# A nanobody against a bacterial pyrimidine/purine nucleoside phosphorylase

This site on a bacterial pyrimidine/purine nucleoside phosphorylase posed a problem of mixed chemistry. Its strands offered aromatic side chains and exposed backbone, while neighboring loops carried charges, so a binder had to cover greasy surface without stranding polar groups. All structures, and all judgments of whether binding rose, fell or held, were computed rather than measured.

Target: MDFTNATIIKKANVYFDGKVSSRTVVLPSGERKTLGFMMPGEYVFGTDAPELMELLAGQAEVRLKEEDPPKTYREGDTFSVPGKSSYSIRAITCLDYCCSYL

Starting nanobody: QVQLVESGGGLVQPGGSLRLSCVDSRSITNIYSMNWYRQAPGKERELVAALFSNGYTRYADSVKGRFTISRDNAKNTVYLQMRDLKPEDTAVYYCNLQILNDYDENPWGQGTQVTVSS

Predicted starting complex, target first:
Amino acid sequence: MDFTNATIIKKANVYFDGKVSSRTVVLPSGERKTLGFMMPGEYVFGTDAPELMELLAGQAEVRLKEEDPPKTYREGDTFSVPGKSSYSIRAITCLDYCCSYL
Amino acid sequence: QVQLVESGGGLVQPGGSLRLSCVDSRSITNIYSMNWYRQAPGKERELVAALFSNGYTRYADSVKGRFTISRDNAKNTVYLQMRDLKPEDTAVYYCNLQILNDYDENPWGQGTQVTVSS
Repeated sequence: MDFTNATIIKKANVYFDGKVSSRTVVLPSGERKTLGFMMPGEYVFGTDAPELMELLAGQAEVRLKEEDPPKTYREGDTFSVPGKSSYSIRAITCLDYCCSYL
Repeated sequence: QVQLVESGGGLVQPGGSLRLSCVDSRSITNIYSMNWYRQAPGKERELVAALFSNGYTRYADSVKGRFTISRDNAKNTVYLQMRDLKPEDTAVYYCNLQILNDYDENPWGQGTQVTVSS
């Protein structure tokens, strides 16, 4: 679903030597999302607020806890990450994603 | 470019302890995470521990419960306290800072050798 009337923060969020980047959008409701891209690779992210990750394109393996077996996600899939936590993600391909901060 | 300096490596017997230190001489701000990686001969570099700016930590499964990452902000120093060391922990240990919105390469240290052997 496309966003309408959103505020787009022009400066990118850049992580991991540029291998992960995103832009923040703020909806009229005040909801905050990031539209991001990841190059193939392995990354670890920390969370403050709970997050809903939506894969718009690509394929990834995700572990919410390091001891968990990885779970594969593809285009159209979503996964939730608890707040005050972390996750690891292996971008098997380049990833196009939307992250919602709840 | 910021240079990180690791210290505290050495030779230790199985079951022993070491504390690694990493000094950030330039007091970098906007750090996203502070990390320890390790690389054994012939292996890929792997994440050992991460400390995020909000205080949460994550550990590789193989070191969980034995290693602790921490920071002393007054000394701009990141530590890795290693306990119950095992031969498979033998590697060069590197510290790394991931800096939010830095378009230069994130800094790495030169590495410090840890060897666990009788």

Numbering is sequential along each chain, not by an antibody scheme. Residues belong to the binder unless marked as the target's.

## CDR2 and the rim of the site

The first mutant changed F to Y at position 52 and Y to N at 59. One would expect it to bind far more weakly than the starting design. No reliable pose emerged. F52 had rested on target V44, F45, G46 and S86, where an added hydroxyl might fit poorly, though the loss of Y59, which grazed target E66, could also have mattered.

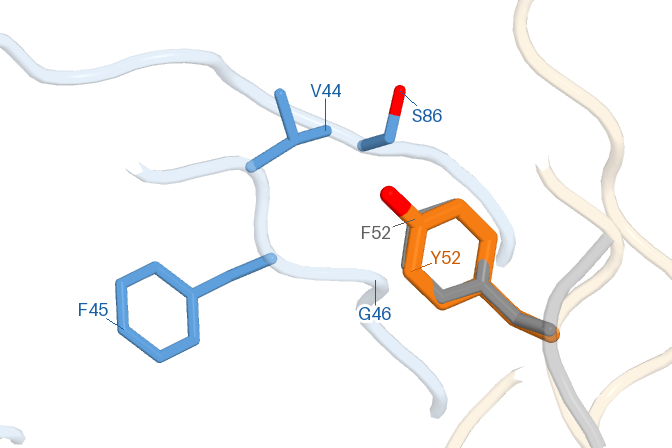
F to Y at 52 near target V44, F45, G46 and S86, with the old side chain gray, the new one orange and the target blue. These views use one predicted model apiece and draw its polar contacts as dashes; the text goes by what most predictions agree on, which may be fewer bonds.

Next came M to K at position 34 and D to G at 104. This binder was predicted to bind more strongly, and became the best design so far. Position 34 made no lasting contact either way, and 104 still only brushed target D17, although removing a negative charge there may have eased repulsion. Elsewhere, target E66 gained a hydrogen bond from the Y59 backbone and a salt bridge from K64.

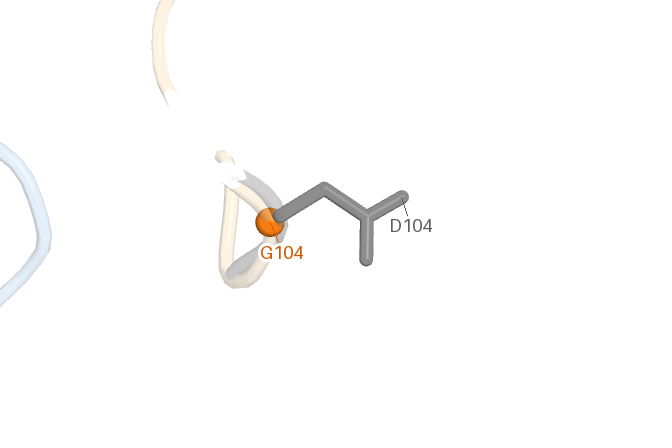
D to G at 104, with no target residue close enough to draw.

With G to L at position 104 and N to H at 106, the modelled interaction was undermined. N106 had packed against target D17 and hydrogen-bonded to it through both side chain and backbone; histidine hardly reached it. L104 found no partner, and Y32 slipped off target F45. The small amide probably suited the carboxylate better.

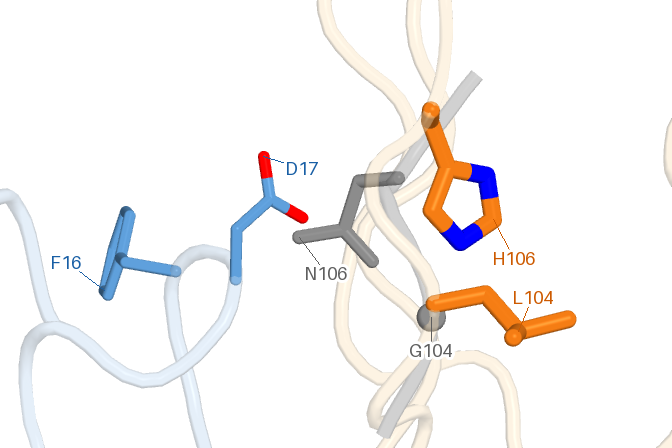
N to H at 106 and G to L at 104, near target F16 and D17.

For T to S at position 29, N to S at 54, T to A at 57 and L to V at 100, the model expected binding to rise, and all four were carried forward. Positions 29 and 57 made no steady contact, and V100 still lay on target Y15. R58 gained packing on target K65, and Q98 on target Y15. Yet S54 gave up hydrogen bonds to target T47 and D48, and the recent bonds to target E66 vanished, so the contacts did not clearly explain the gain.

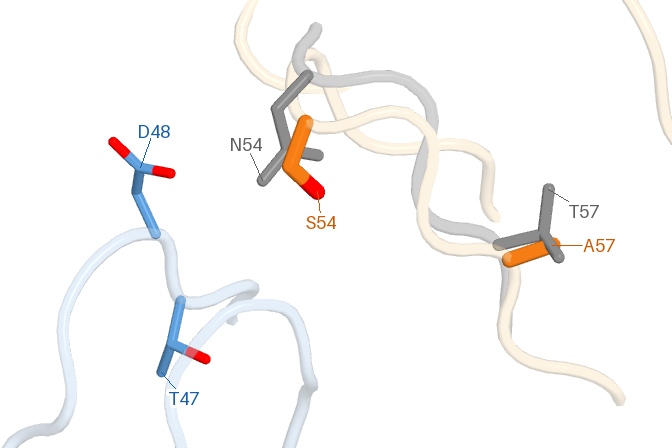
N to S at 54 and T to A at 57, with target T47 and D48.

## The central strands and the acidic loop

With F to W at position 52 and Y to L at 56, predicted binding underperformed the best design so far. Tryptophan kept phenylalanine's partners, while L56 held target K84 and S85 but lost S86. Y32 left target F45, and R58 lost its hold on target K65 and S88. The larger ring may have displaced its neighbors, or leucine may have covered too little.

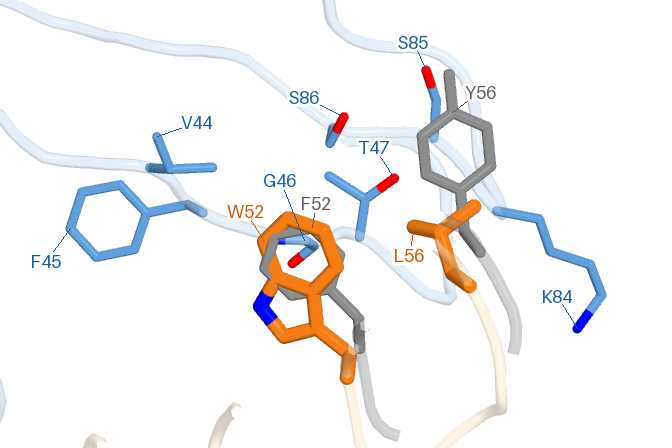
F to W at 52 and Y to L at 56, beside target V44 to T47 and K84 to S86.

Changing R to E at position 58 and N to T at 101 seemed, in the model, to diminish affinity greatly. The binder found no dependable placement. R58 had formed a salt bridge with target E66 and hydrogen-bonded to backbone at target R63, L64 and S86. Glutamate would bring like charge and no side-chain donors. N101, which had bonded to the target's V14 backbone, was lost too.

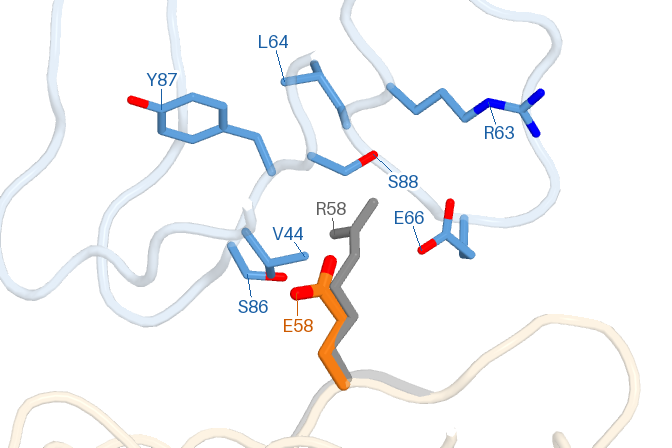
R to E at 58, laid onto the earlier pose, near target R63, L64, E66 and S86.

A mutant with Y to W at position 32 and F to N at 52 would be expected to bind far more weakly. Its pose was unresolved. Y32 had covered target Y15 and F45 and hydrogen-bonded to the target's G46 backbone. Tryptophan lacks that hydroxyl, and asparagine would plausibly leave the adjoining nonpolar patch poorly covered.

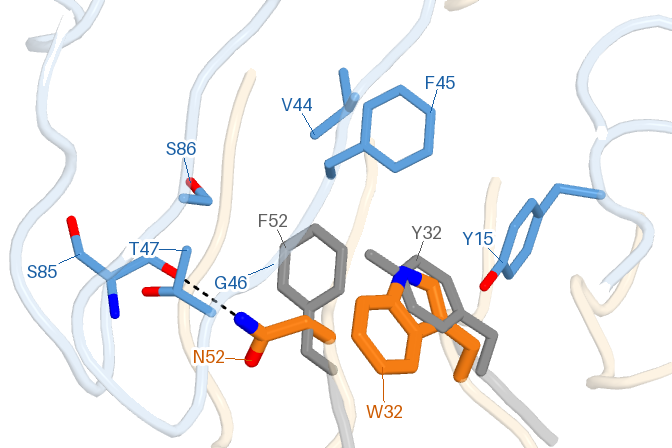
F to N at 52 and Y to W at 32, near target Y15, V44, F45 and G46.

R to S at position 58 was evaluated with N to G at 101. Predicted binding was much weaker, with no trustworthy pose. Serine introduced no negative charge, so repulsion alone seemed insufficient to explain these losses. It lacked arginine's reach, while glycine removed the amide beside target V14.

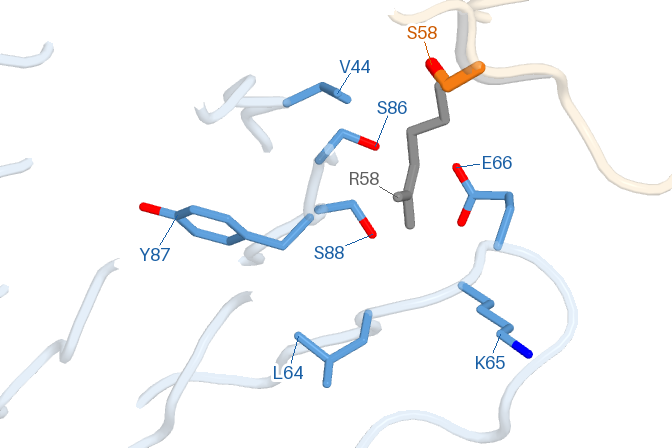
R to S at 58, laid onto the earlier pose, near target E66, S86 and S88.

Owing to F to I at position 52 and N to W at 101, the computed interaction was severely undermined. No convincing complex formed. Isoleucine is hydrophobic but cannot present a flat face over target G46, and tryptophan may have crowded the backbone pairing with target V14.

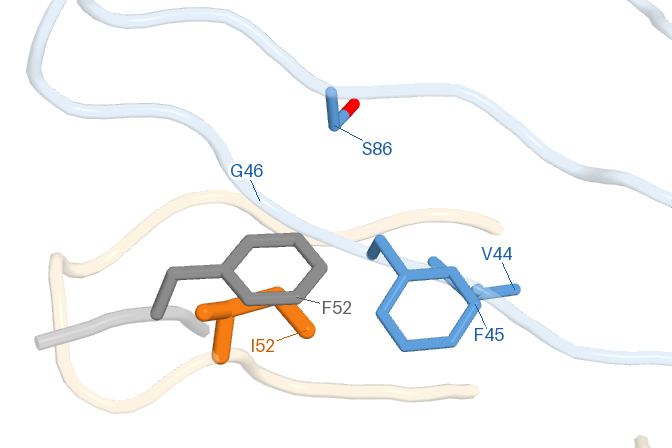
F to I at 52, with target V44, F45, G46 and S86.

For Q to V at position 98 and N to M at 101, the model expected binding to fall steeply. It could not place the binder securely. Q98 had packed on target Y15 and F16 and bonded to the latter's backbone. Both substitutions replaced amides with nonpolar groups, presumably leaving target backbone unsatisfied.

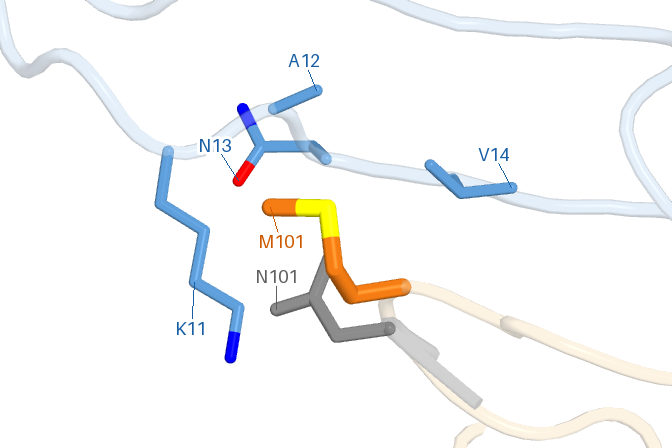
N to M at 101, laid onto the earlier pose, beside target K11 to V14.

Another mutant combined Y to R at position 32, S to P at 54, R to Q at 58 and Y to W at 59. Its predicted binding fell far short of the best design so far, and its pose was uncertain. S54 and Y59 had only grazed the target, so losing the Y32 ring and R58 charge seemed the likelier cause, though proline could have distorted CDR2.

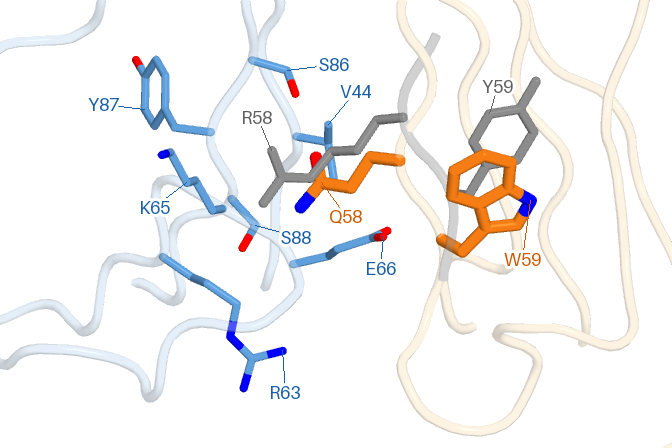
R to Q at 58 and Y to W at 59, near target R63, K65, E66 and S86.

## CDR3 and the contacts across the face

Reverting S to T at position 29 and V to L at 100 seemed to leave predicted affinity about intact, and the best design so far stood. Position 29 stayed out of contact, and leucine packed on target Y15 as valine had, although Q98 lost that contact. The earlier four-substitution gain therefore probably owed more to position 54 or 57.

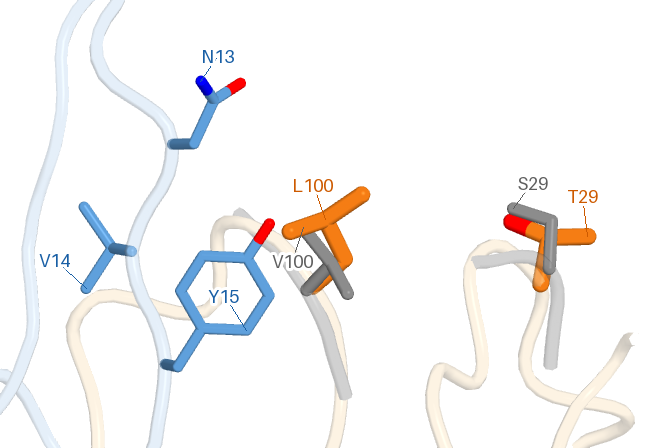
V to L at 100 and S to T at 29, with target N13, V14 and Y15.

With R to T at position 58, V to Y at 100, Y to I at 103 and E to N at 105, one would expect far weaker binding. Y100 and I103 kept their packing on target Y15 and V14, but T58 merely brushed target V44 and S86. Losing arginine's network was probably the main cost. N105 also drifted from target D17, and N101 lost a hydrogen bond to target V14.

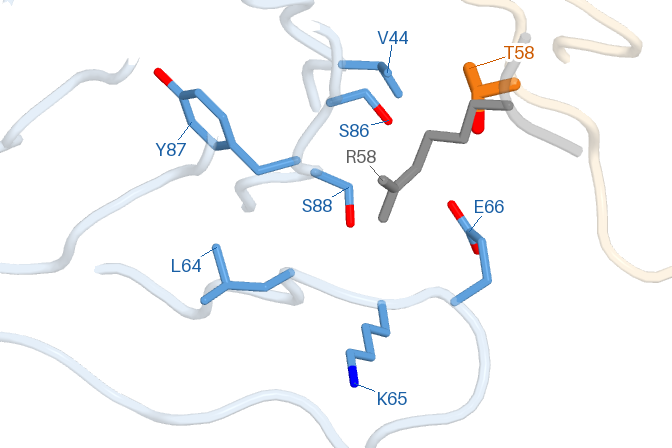
R to T at 58, near target V44, E66 and S86.

F to H at position 52 was evaluated with S to N at 54. This binder was predicted to bind much more weakly. Histidine retained only target G46, suggesting that a smaller, polar ring covered the patch poorly. N54 bonded to backbone at target T47 and S85, but Y56 left target K84 and R58 lost its salt bridge.

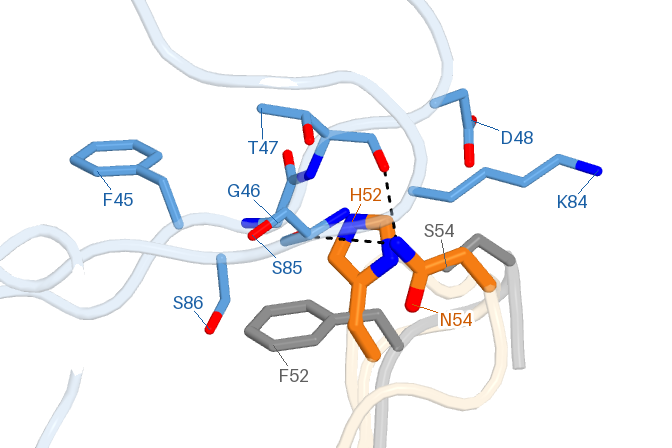
F to H at 52 and S to N at 54, near target F45, G46, T47 and S85.

With Y to N at position 32, S to N at 54, V to P at 100 and G to T at 104, the modelled interaction was weakened. N32 and P100 only skimmed target Y15, and T104 made no steady contact. D61 gained a salt bridge to target R63. N54 again bonded to target T47 and S85 while the same Y56 and R58 contacts disappeared, hinting that its bonds pulled CDR2 out of place.

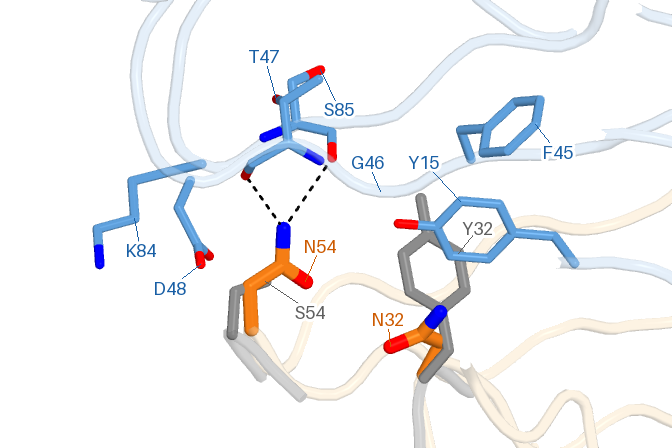
S to N at 54 and Y to N at 32, near target Y15, F45, T47 and S85.

For D to Y at position 102 and E to G at 105, the model expected binding to rise, and this became the best design so far. Position 102 stayed out of contact, and 105 still only grazed target D17. N101 gained a bond to the target's A12 backbone, while Q98 left target Y15. Shedding two negative charges may have reduced repulsion or let CDR3 settle differently.

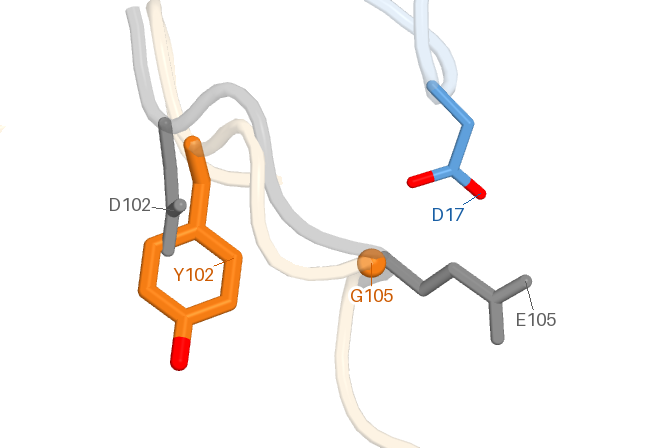
E to G at 105 and D to Y at 102, with target D17.

With R to K at position 58 and N to G at 101, predicted binding badly underperformed the best design so far. Lysine kept the salt bridge to target E66 and packed on target V44, but made none of arginine's hydrogen bonds. G101 kept the backbone pairing with target V14 but lost the side-chain bonds. Charge and backbone pairing were apparently not enough.

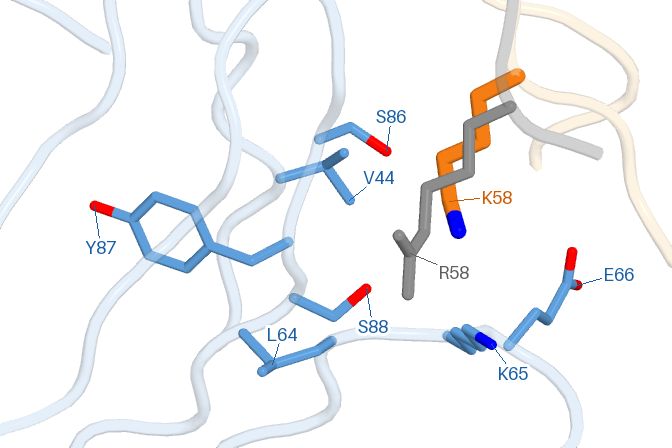
R to K at 58, near target V44, E66, S86 and S88.

Substituting Y to R at both positions 56 and 103 seemed to diminish computed affinity sharply. The binder adopted a different pose. R56 lay against target E67 instead of K84 to S86, and R103 traded packing on target V14 for bonds to backbone at target V14 and D17. Repulsion from target K84 may have encouraged the shift.

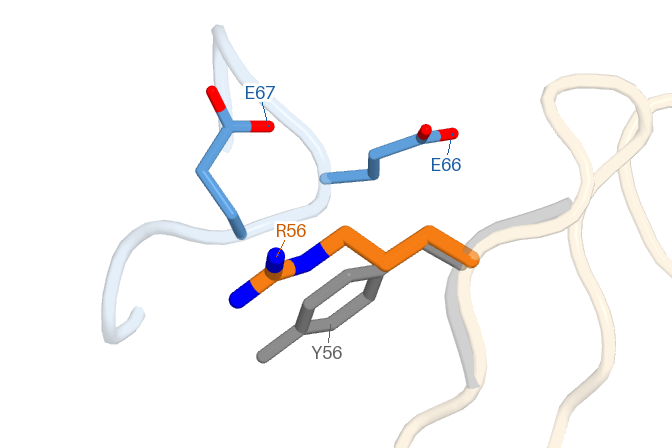
Y to R at 56, with the old binder laid onto the new pose, near target E66 and E67.

With Y to S at position 32 and Y to R at 103, one would expect weaker binding than for the best design so far. Neither new side chain held a contact, so the aromatic packing on target V14, Y15 and F45 from these positions was lost. R58 also lost packing on target S86, and N101 its bond to target A12. The milder decline suggested that R56 had contributed to the preceding, larger one.

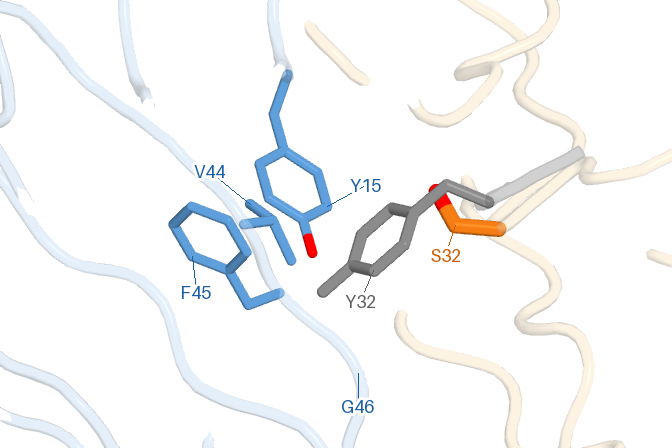
Y to S at 32, near target Y15, V44, F45 and G46.

## The whole interface

The best design overall was the mutant that introduced Y102 and G105, also carrying S29, K34, S54, A57, V100 and G104. It was predicted to bind far better than the start, with a confidently modelled interface.

Final nanobody: QVQLVESGGGLVQPGGSLRLSCVDSRSISNIYSKNWYRQAPGKERELVAALFSSGYARYADSVKGRFTISRDNAKNTVYLQMRDLKPEDTAVYYCNLQIVNYYGGNPWGQGTQVTVSS

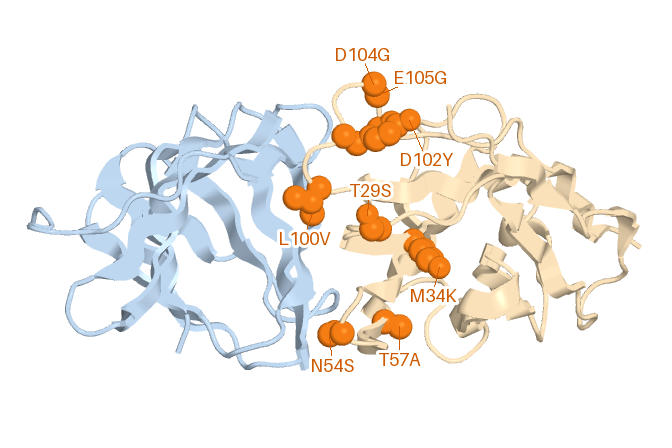
The final complex, with the target pale blue, the binder pale orange and side chains differing from the start as orange spheres.

Because substitutions always came together, individual preferences remained inferences. The predictions favored arginine at 58, which supplied both a charge for target E66 and donors for nearby backbone. They favored phenylalanine at 52 over target V44 to G46, and tyrosines at 32, 56 and 103 against target Y15 and F45, K84 to S86, and V14, respectively. Amides at 98, 101 and 106 suited the stretch from target A12 to D17, while either valine or leucine served at 100.

Around this core, the predictions favored small residues at 54 and 57 and fewer acidic side chains in CDR3. They disfavored replacing R58 even with lysine, altering the ring at 52, or trading the contacting tyrosines and amides for side chains that could not reproduce their packing and hydrogen bonds.